Designing a minibinder against an archaeal OB domain

A phenylalanine in a loop near the target's N terminus lies between two arms of the starting minibinder, touched by its third helix and next to residues that meet its third strand. The target is an OB domain-containing protein from a Thermoprotei archaeon.

Target sequence: MDEILNFSKVFFPVYIRELLDSPIELEEGKPVLKIEVNNFIFRVRRIRVVAEVSDSREGSRWIDYTLQDGTGEIILRVWHNTSGTSTPLLELENIYIIFGFFKEFKGFRYISPIIVREYNRGDLEAWYQQIELTRKAILKTLTV

Starting binder: QIDEDDKSDEKVVKRLLRVLKDFFEEEGLSFEERIEKMKIFVYSSDGSPPAIIIIFDNLDDKYLEKLDIALAEKDFNFVFINQ

Folding the sequences together gives this model.
């Protein structure tokens, strides 16, 4: 039986594949991902990803950007007139770091952004190294 | 020469503590009280920023989100655990 760690209140670094494939549990009506890492289950709701914008499609109430990080593709949904926060228009083929909420509606999984900035620490390989280092650090901290 | 990255970890820790101090004081919180309730672990890796695990004892969620963003803006690689 895997040990459960709750990261639902921090922006947790993840691969897009995990946003797509991880099981969901509802907590007070909000989707929480259960990401399996070794013998642990990480409960994640707020996420941090680095991804390239591969497509965009503007609708009447939102703009959908297709994000890809080499492990999968997911929609970043930017709602028009988001109160108090404005995500700039994102450029195709640019790489961004995204802080946001994981969302799910009728099987459709997407990211609702809080902060989106250009990624300036290298490429997707550098991001993979940061994810893996962070996971090793968590596991090392929690096991003796 | 490269085998002496213990000093680079010390610089990261000092920079982190300065950012934490500025943050807590700006929010009207006592840095001294918070730091005694925190545990900070730094894990180094060649060619990458170190991974930092910060364990809080019951920090209010509103501060946690602000701090997460502040540390990310200062180019730290970190994860919080809030108990």
């Amino acid at each position: 039986m895997d040990e459960i760690l709750n990261f639902s209140k921090v922006f947790f670094p993840v691969y897009i594949r995990e946003l797509l494939d991880s099981p969901i549990e509802l907590e007070e009506g909000k989707p929480v991902l259960k990401i399996e890492v070794n013998n642990f289950i990480f409960r994640v709701r707020r996420i941090r990803v680095v991804a390239e914008v591969s497509d965009s499609r503007e609708g009447s109430r939102w703009i959908d950007y297709t994000l890809q990080d080499g492990t999968g593709e997911i929609i970043l949904r930017v709602w028009h007139n988001t109160s108090g926060t404005s995500t700039p228009l994102l450029e195709l083929e640019n790489i961004y770091i995204i802080f946001g909420f994981f969302k799910e509606f009728k099987g459709f999984r997407y990211i609702s952004p809080i902060i989106v900035r250009e990624y300036n620490r290298g490429d997707l390989e550098a991001w993979y190294q940061q994810i893996e280092l962070t996971r090793k650090a968590i596991l090392k901290t929690l096991t003796v | 020469q490269i085998d002496e990255d213990d000093k680079s970890d010390e610089k990261v820790v000092k920079r982190l503590l300065r950012v934490l101090k500025d943050f807590f004081e700006e929010e009207g919180l006592s840095f001294e009280e918070r730091i005694e309730k925190m545990k900070i672990f730094v894990y180094s890796s060649d060619g990458s920023p170190p991974a930092i695990i910060i364990i809080f004892d019951n920090l209010d969620d509103k501060y946690l989100e602000k701090l997460d963003i502040a540390l990310a803006e200062k180019d730290f690689n970190f994860v919080f655990i809030n108990q």

All structures here are models, and the effects on binding are computed estimates that no experiment has tested.

That loop residue is the target's Phe11. Nearby, the binder's first two strands rest on a target helix bearing Leu133, Ala137 and Thr141. Mutations always refer to the binder. Each variant is built on the best design so far and compared with it, and its mutations are kept only if it does better.

1. I53A with V79K is expected to reduce affinity. In the starting binder, Ile53 on strand 2 packs against the target's Ala137, Ile138 and Thr141, while Val79 on strand 3 sits among target residues including Phe7, Phe12 and Ile138. The variant has no reliable placement. Shrinking one hydrophobic side chain and charging the other could each disrupt this largely nonpolar patch.

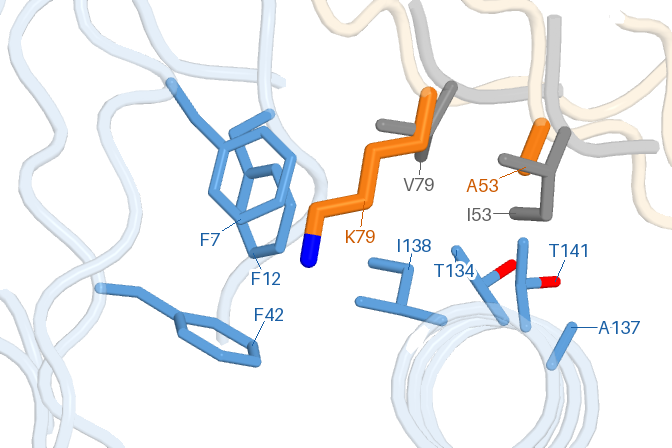
V79K and I53A, laid onto the earlier design's pose near target Phe7, Phe12 and Ile138, with old side chains gray, new ones orange and target residues blue. Only one of the repeated predictions is pictured each time, with dashes for its possible hydrogen bonds; some don't hold up in repeat predictions, and the text doesn't count them.

2. For A51G with E73A, the predicted effect is negative. The binder's Ala51, on strand 2, touches target Leu133, whereas Glu73 on helix 3 only grazes target Arg117. The model cannot dock the variant with confidence. Glycine removes the contacting methyl group and may loosen the strand, though the two mutations are not separated.

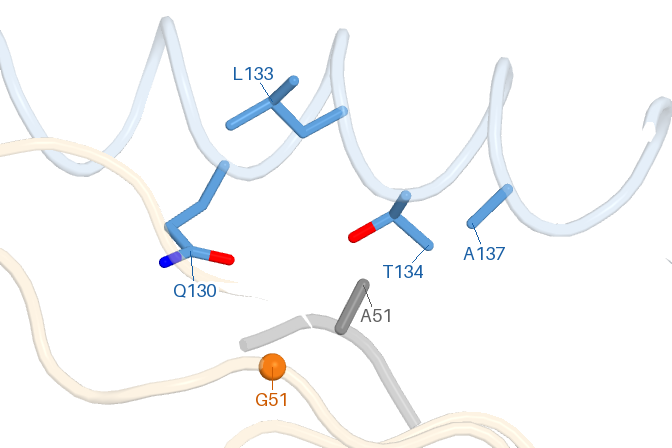
A51G beside target Leu133, Thr134 and Ala137.

3. Combining F41Y, A51K and I81F gives a poorer predicted binder. The original side chains, one on each strand, pack on the target's Thr141, Leu133 and Phe7, respectively. No dependable pose emerges. A long, charged lysine seems ill suited to the space beside Leu133, but the added hydroxyl or the larger ring could also contribute.

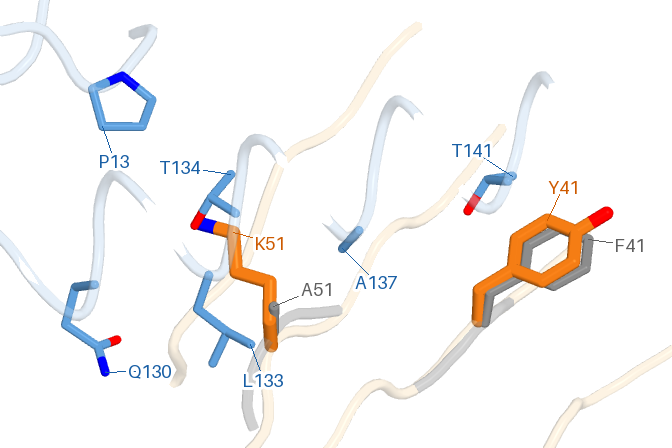
A51K and F41Y, laid onto the earlier design's pose near target Leu133, Ala137 and Thr141.

4. F76M with V79Q is expected to lower affinity. The binder's loop residue Phe76 hardly reaches target Arg121, so the well-packed Val79 is the likelier source of the loss. The variant's position is uncertain, but even an uncharged amide may be a poor match for the target's Phe7, Phe12 and Ile138.

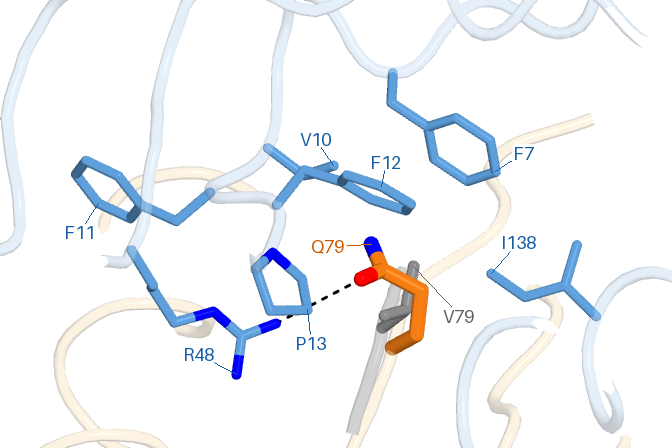
V79Q among target Phe7, Phe12, Pro13 and Ile138.

5. The predicted effect of A51E with D75W is negative. Binder Ala51 lies on target Leu133, and Asp75, in a loop, forms a salt bridge with target Arg121. The variant finds no convincing arrangement. Glutamate would bring a charge against a leucine, while tryptophan gives up the ion pair and adds considerable bulk.

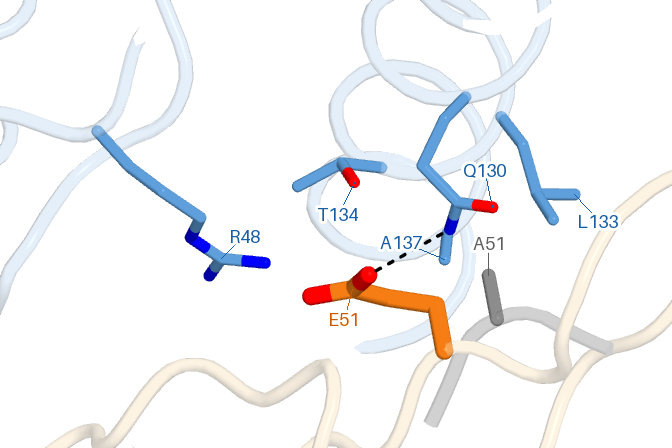
A51E near target Gln130, Leu133 and Ala137.

6. Y43N with E65R makes a poorer predicted binder. Tyr43, on binder strand 1, packs on the target's Ala137 and Lys140 and hydrogen-bonds to Thr141. Glu65, on binder helix 3, pairs with target Arg46. The new complex is not modeled reliably. Asparagine lacks the ring's broad surface, and arginine would face a like charge, so either could be responsible.

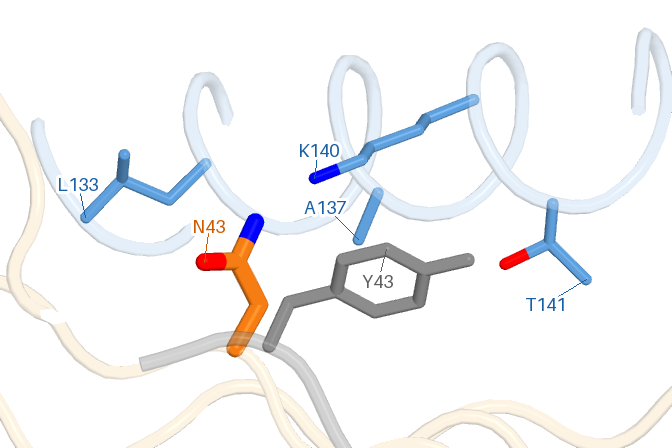
Y43N facing target Ala137, Lys140 and Thr141.

7. P49Q with I81R is expected to enhance affinity. The binder's loop proline packs on target Arg121 and Gln130. Glutamine keeps the first contact and makes a backbone hydrogen bond with Gln130, perhaps helped by the amide hydrogen that proline lacks. On strand 3, Arg81 trades packing on target Phe7 for packing on Leu142 and a hydrogen bond to its backbone. Binder Asp75 also gains a salt bridge to target Arg117, and binder Phe80 reaches target Lys9. Both mutations carry forward, with the credit shared.

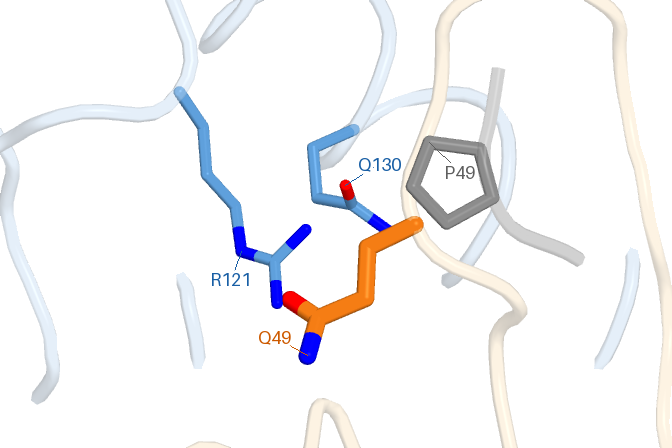
P49Q beside target Arg121 and Gln130.

8. E73Q with F80R is expected to reduce affinity sharply. In the best design so far, Glu73 touches target Ile115, and Phe80 on strand 3 lies against target Lys9 and Val10. No trustworthy pose remains. Arginine would replace a flat hydrophobic surface with a positive charge beside a lysine, which looks more disruptive than the mild change at position 73.

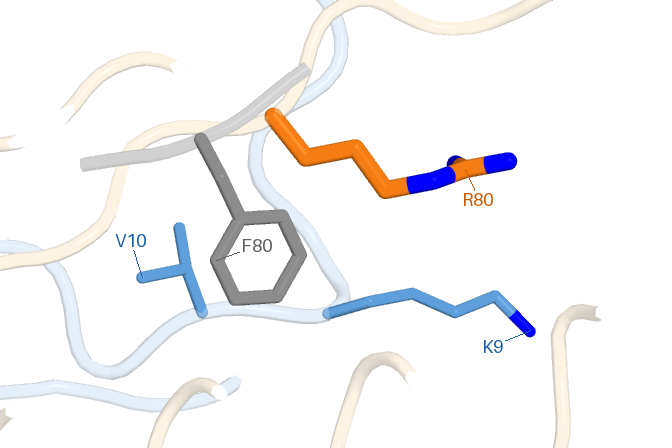
F80R, laid onto the earlier design's pose next to target Lys9 and Val10.

9. With Y43M and D75E, the predicted effect is negative. Binder Met43 keeps the tyrosine's contacts with target Ala137 and Lys140 and adds Leu133 and Lys136, but loses the hydrogen bond to Thr141. Binder Glu75 holds target Arg121 while releasing Arg117, and binder Ala72 slips off target Phe11. A flexible chain may touch more of the helix yet fit it less well than a ring.

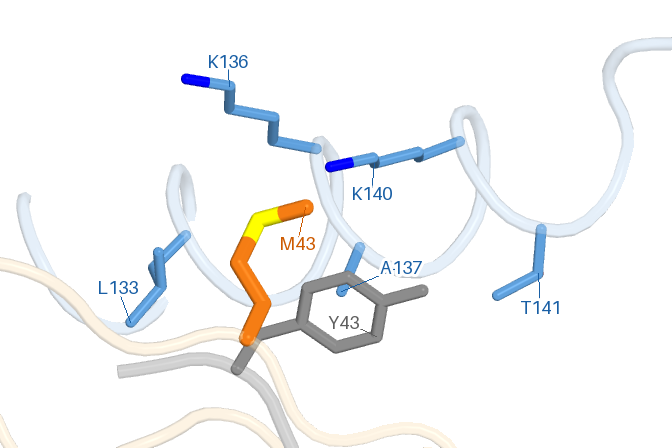
Y43M along target Leu133, Lys136, Ala137, Lys140 and Thr141.

10. E65A with F76W yields a much poorer predicted binder. At this stage binder Glu65 only brushes the target's Lys9 and Arg46, and binder Phe76 scarcely meets target Arg48. The variant cannot be placed confidently, and such faint contacts do not explain so large a loss. Removing an acid near basic residues may matter, as may fitting a larger ring into the loop.

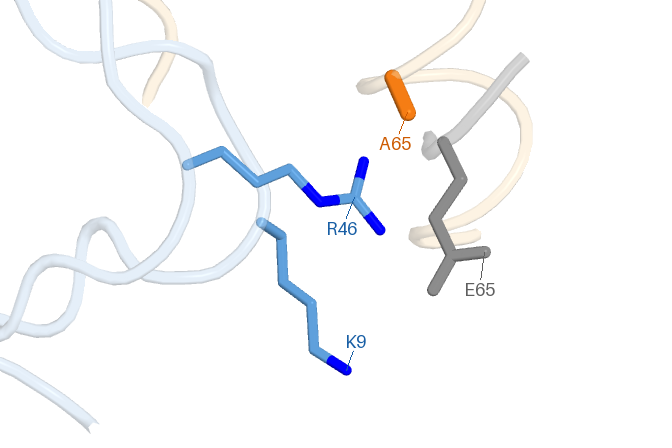
E65A near target Lys9 and Arg46.

11. Y43S with D46A has a strongly negative predicted effect. The binder's loop residue Asp46 has no consistent target contact, whereas Tyr43 covers target Ala137 and Lys140 and bonds to Thr141. The docking becomes unreliable. Serine keeps a hydroxyl but has neither the reach nor the surface of tyrosine, which points tentatively to the missing ring.

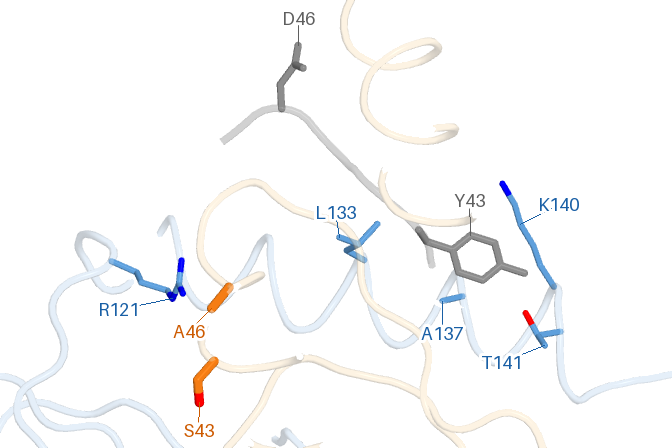
Y43S and D46A, laid onto the earlier design's pose with target Arg121, Ala137, Lys140 and Thr141.

12. Y43F with A51V is expected to enhance affinity greatly. Binder Phe43 retains the packing on target Ala137 and Lys140 and packs on Thr141 in place of the hydrogen bond. Binder Val51 extends alanine's contacts with target Leu133 and Thr134 to Ala137. Elsewhere, binder Phe41 reaches target Val144 and Glu65 gains a backbone hydrogen bond with target Arg46, while binder Arg81 stops packing on Leu142. Closer nonpolar packing on the helix plausibly explains the gain, and the hydroxyl appears dispensable. Both mutations are kept.

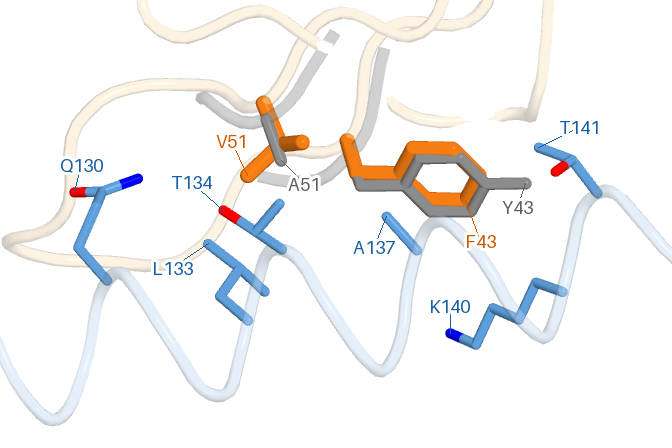
Y43F and A51V against target Leu133, Thr134, Ala137, Lys140 and Thr141.

13. Together, L64M, D75S and F80L make a far poorer predicted binder. Beforehand, Leu64 on helix 3 barely meets target Lys9, Asp75 pairs with target Arg117 and Arg121, and Phe80 covers target Lys9 and Val10. The model gives no firm pose. A second unfavorable variant lacking Phe80 suggests that its ring is useful, although the lost salt bridges confound that reading.

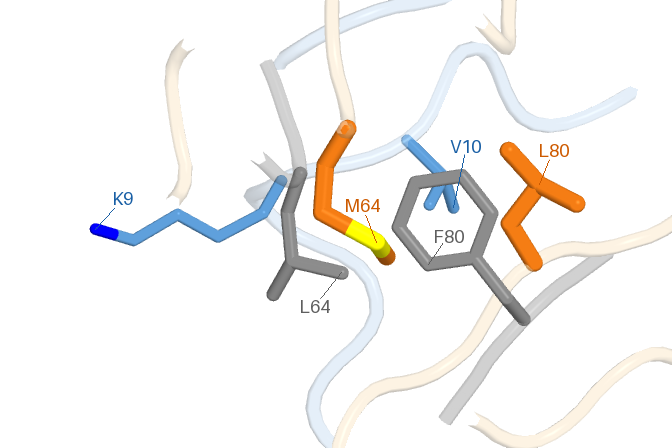
F80L and L64M by target Lys9 and Val10.

14. F43P, D61E and E65I are expected to cause a large drop in affinity. Binder Phe43 packs on the target helix, and both helix 3 acids touch target Lys9, with Glu65 forming a salt bridge there and a backbone hydrogen bond with Arg46. The variant's placement is unresolved. Proline removes the ring and can distort a strand, while isoleucine cannot make the ion pair.

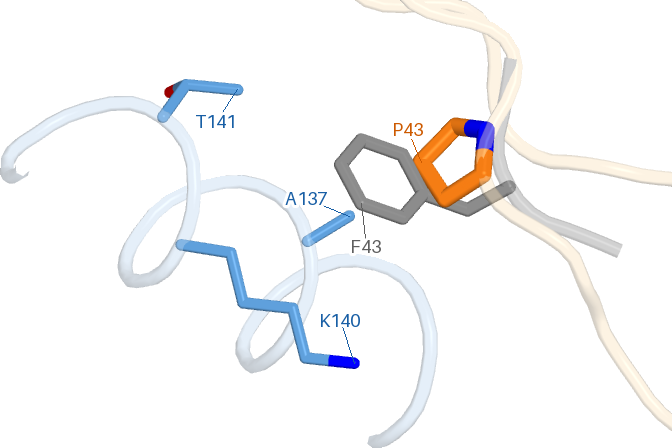
F43P, laid onto the earlier design's pose beside target Ala137, Lys140 and Thr141.

15. For A70Y with F78A, the predicted effect is strongly negative. Position 70, on binder helix 3, makes no lasting target contact in either form. On strand 3, Ala78 preserves the backbone hydrogen bond with target Arg48 but loses phenylalanine's packing on Val10. Binder Asp68, Glu73 and Asn77 also lose packing on target Arg46, Ile115 and Gln130, respectively. The spread of these losses suggests that the missing ring, the added one, or both shift this part of the binder.

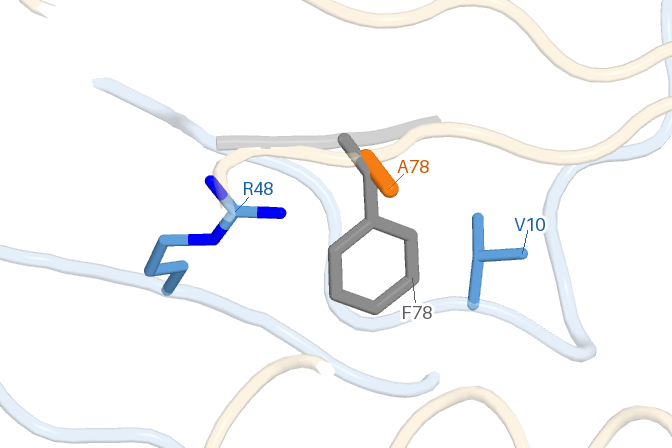
F78A near target Val10 and Arg48.

16. S48L, I55Y and D75G produce a better predicted binder. The binder's loop serine only skims the target helix, whereas Leu48 packs on its Gln129 and Leu133. On strand 2, Tyr55 packs on and hydrogen-bonds to target Thr141, where isoleucine has no steady contact. Binder Gly75 surrenders both salt bridges, so these are evidently not essential. Binder Leu64, Val79 and Arg81 gain contacts with target Lys9, Thr134 and Leu5, respectively, while Phe41 loses target Val144. Wider coverage of the helix may outweigh the losses, and all three mutations carry forward.

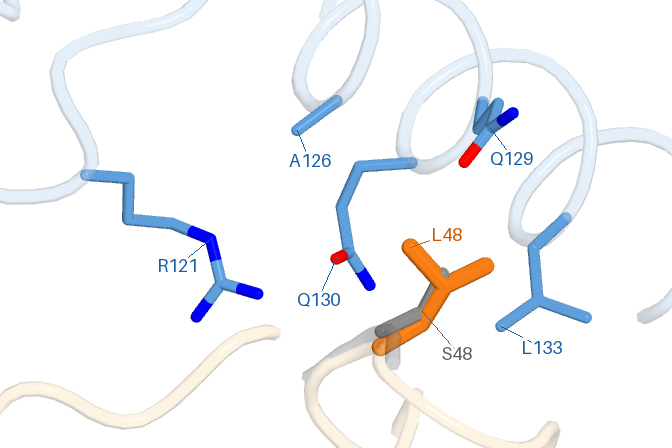
S48L next to target Gln129, Gln130 and Leu133.

17. F78E with V79P is expected to weaken affinity severely. Binder Phe78 packs on target Val10 and makes a backbone hydrogen bond with Arg48, while Val79 contacts the target's Phe7, Phe12, Thr134 and Ile138. No credible pose is found. Glutamate would put charge beside a valine, and proline probably disturbs the strand that presents both side chains.

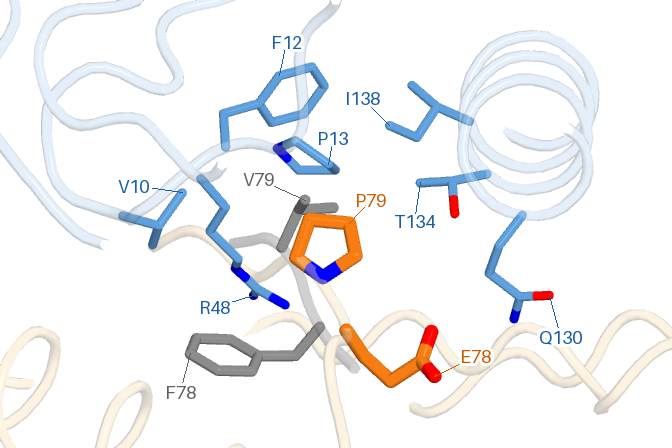
V79P and F78E among target Val10, Phe12, Arg48 and Ile138.

The best design overall is variant 16, which carries Y43F, S48L, P49Q, A51V, I55Y, D75G and I81R. It is a far better predicted binder than the start, with a confidently modeled interface.

Final binder: QIDEDDKSDEKVVKRLLRVLKDFFEEEGLSFEERIEKMKIFVFSSDGLQPVIIIYFDNLDDKYLEKLDIALAEKGFNFVFRNQ

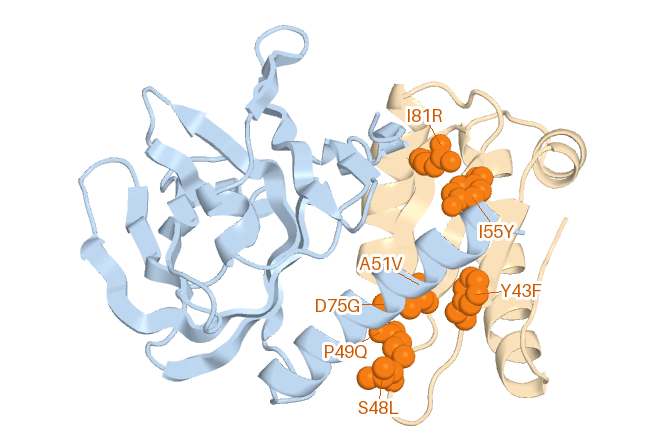
The final complex, with the target pale blue, the binder pale orange and side chains that differ from the start shown as orange spheres.

The predictions favor broad, mostly nonpolar coverage of the target helix from Gln129 to Thr141. On the binder, that means an aromatic ring at 43, a small branched side chain at 51 and Ile53, flanked by Leu48 and Tyr55. Binder Val79 fills the patch formed by target Phe7, Phe12 and Ile138, and the rings of Phe78 and Phe80 cover target Val10.

Around this core, the models favor acids on binder helix 3, at 61, 65 and 68, facing the target's Lys9 and Arg46, with binder Ile69 and Ala72 against target Phe11. Glutamine at 49 and arginine at 81 suit the edges, and the salt bridges from position 75 can be given up.

The predictions disfavor glycine or charge at 51, polar residues or proline at 79, and loss of the rings at 43, 78 or 80. Since every variant combines mutations, these preferences are inferred from patterns and none is isolated.